# Editing a minibinder against Staphylococcus aureus farnesyl pyrophosphate synthetase

The target is farnesyl pyrophosphate synthetase from Staphylococcus aureus.

Target sequence: MAKLNMNNEIKKVEQRLEKAIKSKDSVLEQASLHLLSSGGKRVRPAFVILSSQFGKDEQTSEQTYQVAVALELIHMATLVHDDVIDKSDKRRGKLTISKKWDQTTAILTGNFFIGIRT

Starting binder: QRRLSPRLRRRLRRFFREVPRVLRENGYDSYEVEEFEELVEDLIDDDDDEDDVFDARDFGLLVLALYALGPDRLRRFIRRRFRRFFA

Predicted complex (target, then binder):
Amino acid sequence: MAKLNMNNEIKKVEQRLEKAIKSKDSVLEQASLHLLSSGGKRVRPAFVILSSQFGKDEQTSEQTYQVAVALELIHMATLVHDDVIDKSDKRRGKLTISKKWDQTTAILTGNFFIGIRT
Amino acid sequence: QRRLSPRLRRRLRRFFREVPRVLRENGYDSYEVEEFEELVEDLIDDDDDEDDVFDARDFGLLVLALYALGPDRLRRFIRRRFRRFFA
């Protein structure tokens, strides 16, 4: 049985995240990309992908990727909003969205993540 | 910082420790179950990670993902474990 390549699966999720955060508002897109590009362990997408491997199909379905994307977007919204509440200056070694732009941008970016439909 | 209460953390560990057992009893590949166990341990036991505090919302969303994507036997186990929330 072929082993799952989790690095490749996470790359597929990250590509979908990049597509999902596109916006006509360039500030929202830039702020979103700032957080997305700062990295992360992607533990929640990995969990979703592994959970799906216990189903009938060995290949990860598009629905599974979209569930993984949705959970990661919710997580990212939580991070942004928590940084605002906690008045944090840095996350993952980079300035928070509040510090790089402003508090309003950070709140709107977190709300944007929650509003994305996958 | 948001952190899991000791009681909730203990319940989560008990629940996630039982998931691998249920999967093995239903014939799933030991390698994939071991990867699942390692991931769960990273999620629950590493609460010193400043970027990734696991909370009750995370637990709920992950259980929902298991329920939606997992096999019928796991769905039954989840329903049994959370019966009073489905009543």

Nothing here is measured in a lab: every structure is predicted, and every effect is judged from the modelled interface.

## Design 1

With serine in place of Leu66, the binder is predicted to be weaker than the starting design, which remains the running best. Leu66, in the binder's third helix, lies against target Phe47. Small, polar serine probably covers that ring poorly, and the variant has no reliable placement.

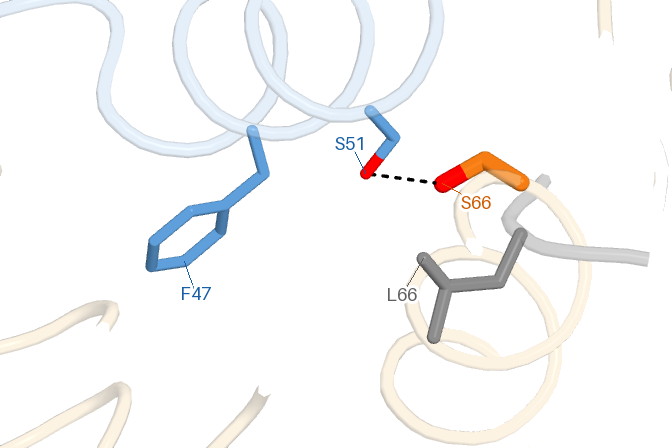
Serine (orange) in place of Leu66 (gray), with target Phe47 and Ser51 (blue). Each close-up shows one of several predicted models, with close polar atoms joined by dashes; the text counts only contacts that most of the models share.

## Design 2

Serine in place of Pro71 weakens predicted affinity and is dropped. This binder loop proline rests on target Phe54, whereas the serine variant's pose is uncertain. The edit may cost both a nonpolar contact and the loop's stiffness.

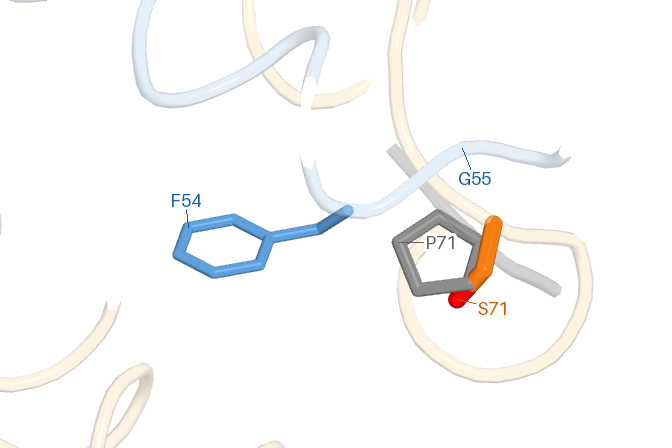
Serine in place of Pro71, with target Phe54 and Gly55.

## Design 3

With tryptophan in place of Phe36, affinity is expected to increase, making this the running best. In the binder's second helix, phenylalanine touches target Phe47 and Phe54. Tryptophan keeps both, adds target Leu50 and Ser51, and hydrogen-bonds to that serine. Its larger ring, which carries an NH donor, plausibly suits a greasy patch containing one polar group. Binder Val40 also gains contact with target Phe47.

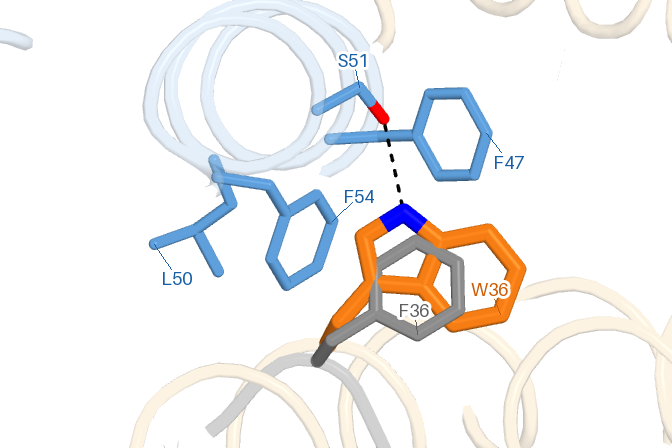
Tryptophan in place of Phe36, with target Phe47, Leu50, Ser51 and Phe54.

## Design 4

The variant with isoleucine in place of Val33 and alanine in place of Leu39 is predicted to bind more readily than the running best, so both second-helix edits carry forward. Position 33 only grazes target Phe54 either way. Leu39 sits against target Val43, Ala46 and Leu50, while alanine hardly reaches the surface. Binder Asp42 now meets target Val43, perhaps because the helix settles differently, but neither edit can be credited alone.

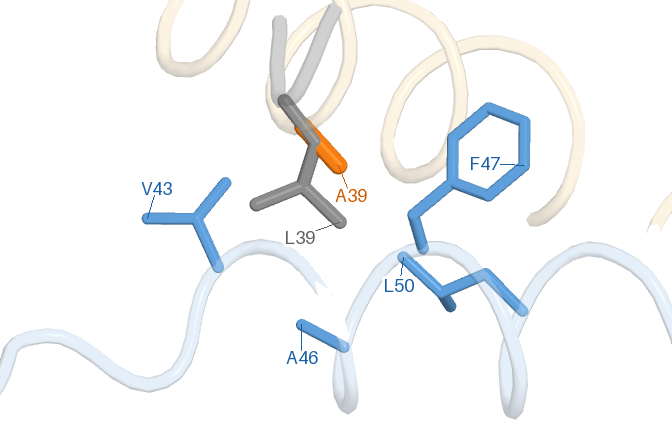
Alanine in place of Leu39, with target Val43, Ala46, Phe47 and Leu50.

## Design 5

Leucine in place of Glu50, together with arginine in place of Leu69, appears to impair modelled binding severely, and neither is kept. Binder Glu50, in a loop, only skims the target, but third-helix Leu69 nestles among target Ser52, Gln63, Thr64 and Val67. A long, charged side chain there is the likelier problem, though the edits are not separated and no dependable pose emerges.

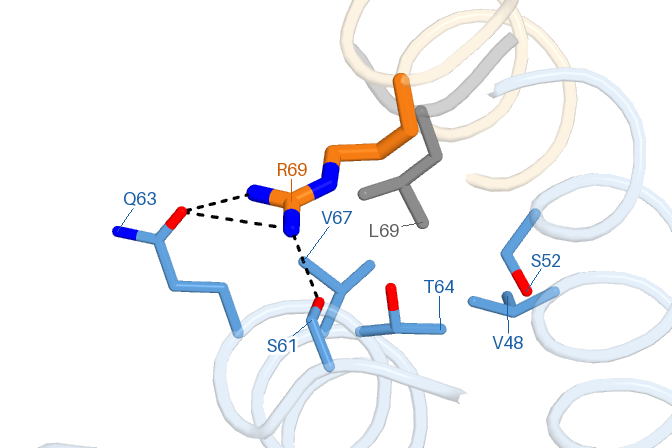
Arginine in place of Leu69, with target residues including Ser52, Gln63, Thr64 and Val67.

## Design 6

Methionine in place of Glu35 and glutamate in place of Arg57 leave the predicted hold much looser, so the running best stands. Second-helix position 35 touches target Leu50 before and after. Third-helix Arg57 hydrogen-bonds to target Thr78, whereas glutamate merely brushes target Ile74. The lost contact or reversed charge could be responsible, though this pair alone cannot establish that.

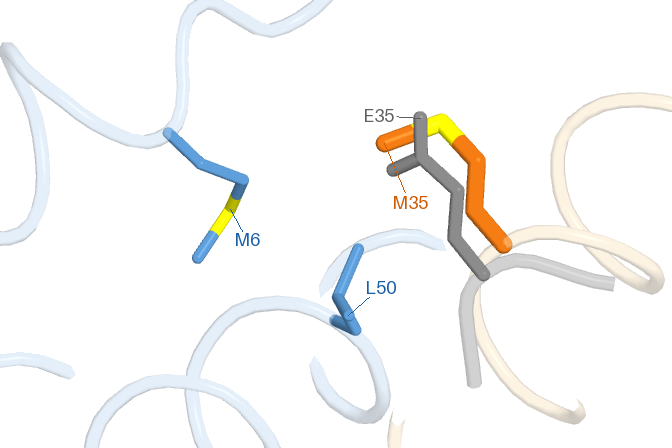
Methionine in place of Glu35, with target Met6 and Leu50.

## Design 7

With tyrosine in place of Trp36, the variant is a far weaker binder in the prediction, so tryptophan stays. The fit against target Phe47, Leu50, Ser51 and Phe54 gives way to an uncertain pose. Since phenylalanine is tolerated here, smaller size is an incomplete explanation; tyrosine's hydroxyl may land where it cannot find a partner.

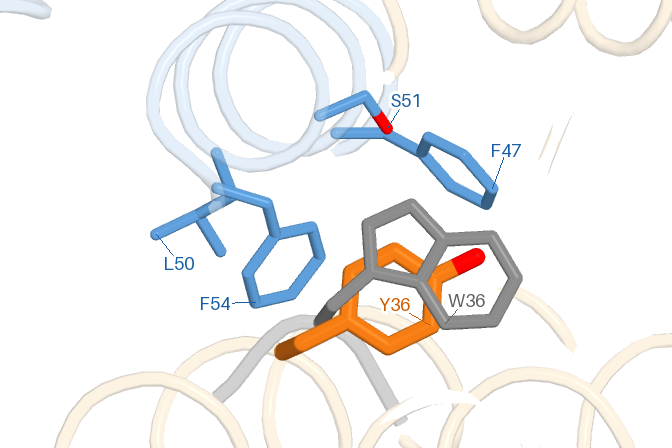
Tyrosine in place of Trp36, with target Phe47, Leu50, Ser51 and Phe54.

## Design 8

Aspartate in place of Ala39 sharply weakens computed affinity and is discarded. Alanine lightly touches target Val43, Phe47 and Leu50. Aspartate presses on that leucine, and binder Trp36 loses target Phe47. Holding a carboxylate against nonpolar surface is probably costly, because it gives up water without gaining a partner.

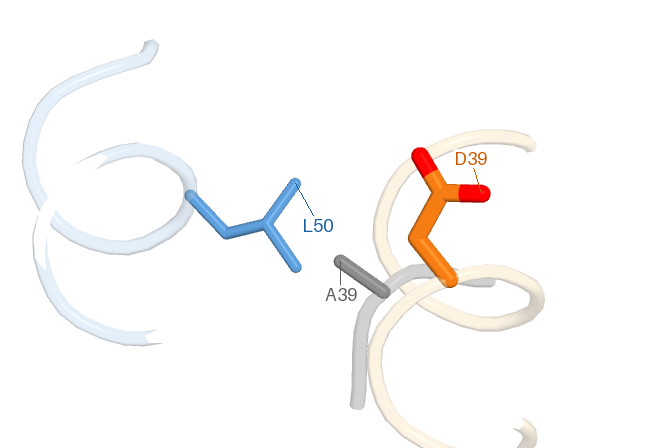
Aspartate in place of Ala39, with target Leu50 and the old binder laid onto the new pose.

## Design 9

Given serine in place of Gln1 and aspartate in place of Tyr31, affinity is expected to stay about level, and neither is adopted. The binder's first residue largely withdraws from target Asp82, while second-helix position 31 keeps touching target Lys3 and adds a salt bridge to it. The effects may cancel, or both may be small.

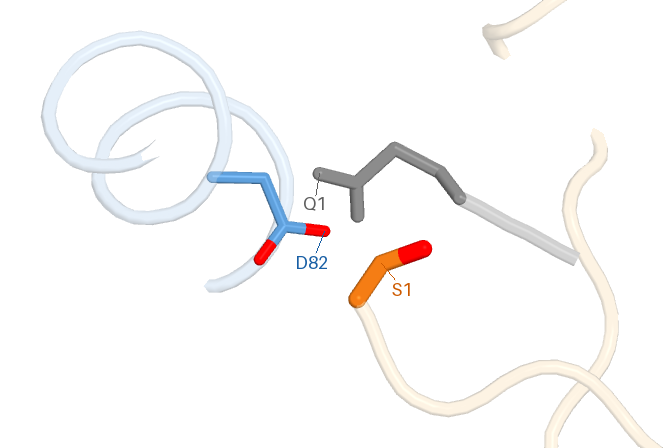
Serine in place of Gln1, with target Asp82 and the old binder laid onto the new pose.

## Design 10

Isoleucine in place of Arg57 appears to impair predicted binding greatly, so arginine remains. The hydrogen bond to target Thr78 disappears, and isoleucine finds no lasting contact to replace it. A short, branched side chain may simply lack the reach.

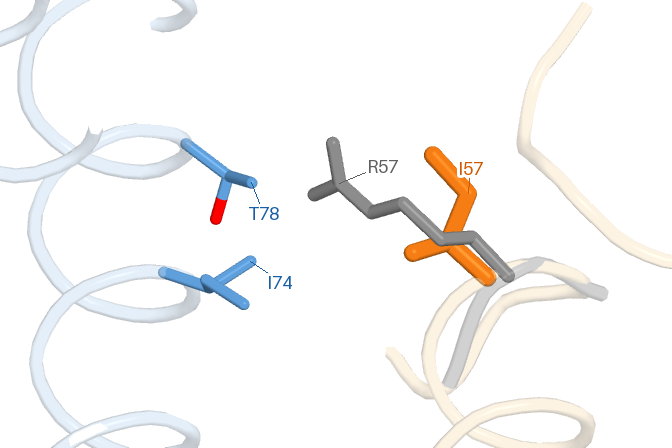
Isoleucine in place of Arg57, with target Ile74 and Thr78.

## Design 11

Valine in place of Leu23 leaves the modelled hold tighter, giving a new running best. Both side chains contact target Phe54 from the first helix, so the differences lie elsewhere. Binder Tyr28 gains target Gln53, binder Tyr31 hydrogen-bonds to the backbone of target Leu4, and binder Glu32 moves from target Phe54 to Leu50. The smaller valine may let these neighbours settle more favorably.

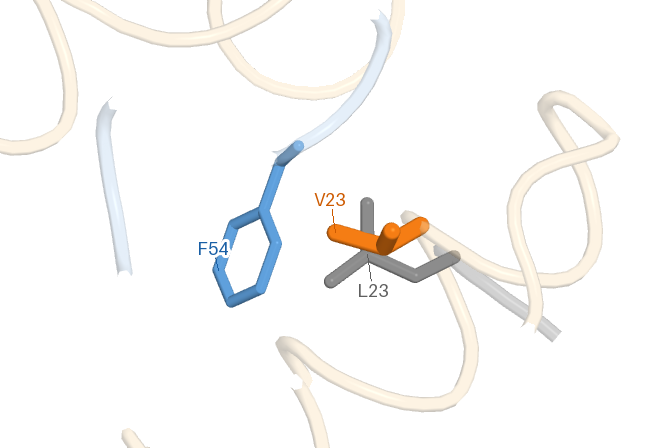
Valine in place of Leu23, with target Phe54.

## Design 12

Aspartate in place of Val40 makes a much weaker predicted binder and is not retained. Valine, in the second helix, leans on target Phe47, while the variant cannot be placed with confidence. As at binder position 39, a charge seems poorly suited to this hydrophobic face.

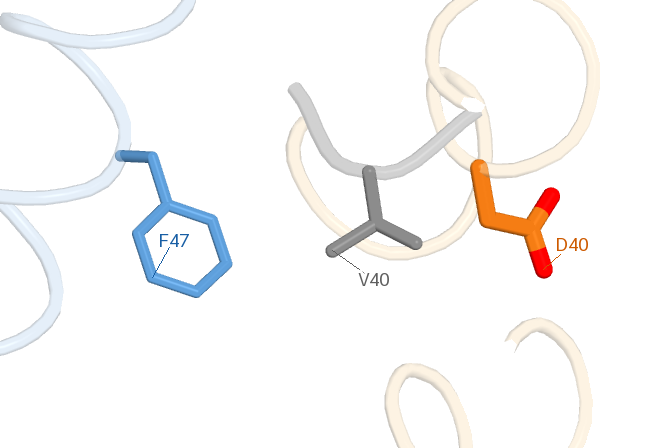
Aspartate in place of Val40, laid onto the earlier design's pose, with target Phe47.

## Design 13

Glycine in place of Leu64 greatly weakens predicted affinity, so leucine stays. Neither residue makes a steady target contact, so direct contacts do not explain the result. Glycine may destabilize the third helix or the binder's core, which could account for distant losses such as the bond from binder Tyr31 to target Leu4.

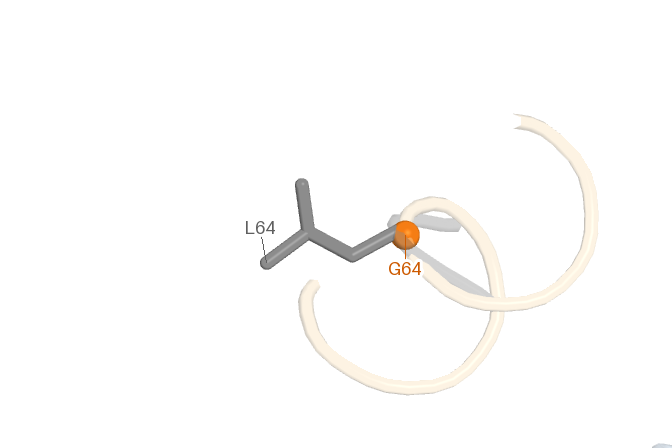
Glycine in place of Leu64, with no target residue near enough to draw.

## Design 14

The variant with phenylalanine in place of Glu35 and lysine in place of Leu61 is expected to lose a great deal of affinity and is set aside. Binder Glu35 contacts target Leu50, and third-helix Leu61 contacts target Leu71 and Ile74. Lysine's charge would plausibly suit that nonpolar pair badly, but with two edits and no trustworthy pose, the cause stays open.

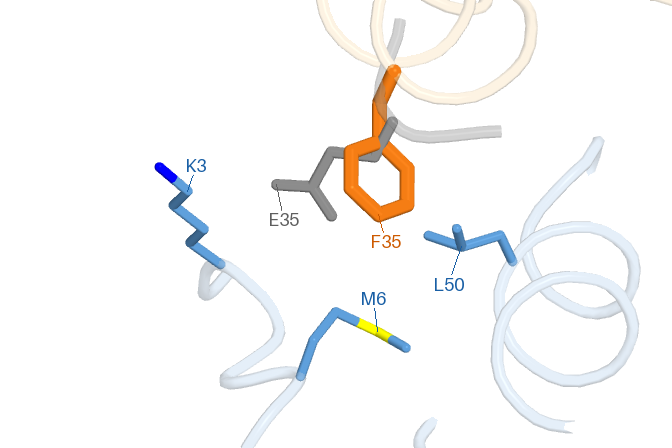
Phenylalanine in place of Glu35, laid onto the earlier design's pose, with target Lys3, Met6 and Leu50.

## Design 15

With leucine in place of Glu35 and methionine in place of Arg57, the binder is predicted to associate about as readily as the running best, which is unchanged. Leucine maintains contact with target Leu50. Methionine trades the hydrogen bond to target Thr78 for packing against target Ile74. That bond therefore looks replaceable by a long, flexible side chain that reaches the surface, although leucine could be compensating.

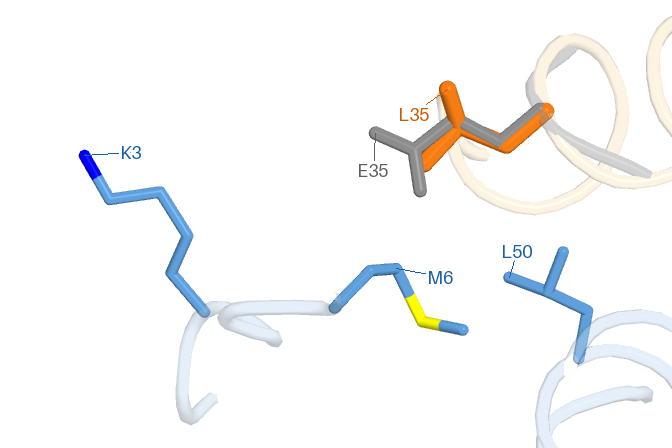
Leucine in place of Glu35, with target Lys3, Met6 and Leu50.

## Design 16

Valine in place of Asp48, combined with histidine in place of Arg57, appears to impair computed binding heavily, and both are dropped. Binder Asp48, in a loop, has no persistent target contact, whereas Arg57 reaches target Thr78. Histidine may be too short, but the pose is unresolved and an effect on the loop cannot be excluded.

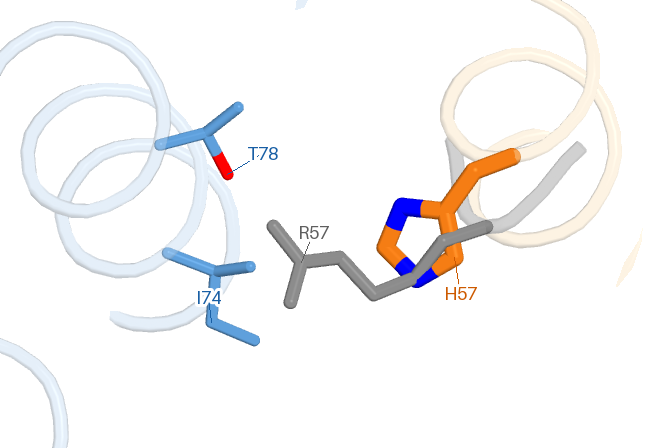
Histidine in place of Arg57, with target Ile74 and Thr78.

## Design 17

Methionine in place of Glu35, now alone, leaves the predicted hold about as it was and is not carried forward. It keeps target Leu50 and adds target Met6, while binder Tyr28 and Tyr31 lose the contacts gained in design 11. This points to glutamate at position 57 as the likely problem in design 6, although that design has Leu23.

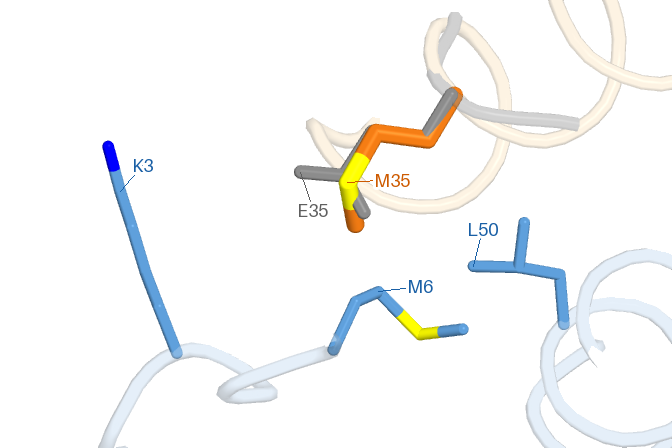
Methionine in place of Glu35, with target Lys3, Met6 and Leu50.

## The overall best and what the predictions favor

Design 11 is the overall best, with a confidently modelled interface and far better predicted binding than the start. It carries valine in place of Leu23, isoleucine in place of Val33, tryptophan in place of Phe36 and alanine in place of Leu39.

Final binder: QRRLSPRLRRRLRRFFREVPRVVRENGYDSYEIEEWEEAVEDLIDDDDDEDDVFDARDFGLLVLALYALGPDRLRRFIRRRFRRFFA

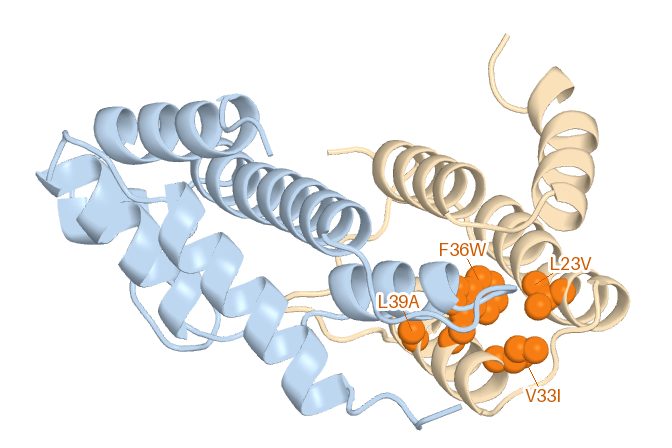
The whole final complex, with the target pale blue, the binder pale orange and side chains that differ from the start as orange spheres.

The predictions favor hydrophobic coverage of target Phe47, Leu50 and Phe54, centred on binder Trp36 with its hydrogen bond to target Ser51. Binder Phe16, Val23, Tyr28, Val40, Leu62, Leu66 and Pro71 surround that patch, and Ile33 and Ala39 are favored as a pair. Binder Leu61 and Leu69 extend the packing toward target Ile74 and Thr64, respectively.

Binder position 57 seems to need a long side chain, arginine or possibly methionine, while position 35 accepts glutamate, methionine and probably leucine. Binder Asp46 and Asp58 form modelled salt bridges with target Lys41 and Arg44, though no edit tests them.

On the binder, the predictions disfavor aspartate at 39 or 40, serine at 66 or 71, tyrosine at 36, isoleucine at 57 and glycine at 64. Positive charges at 61 and 69 also look risky, though that evidence comes only from paired edits.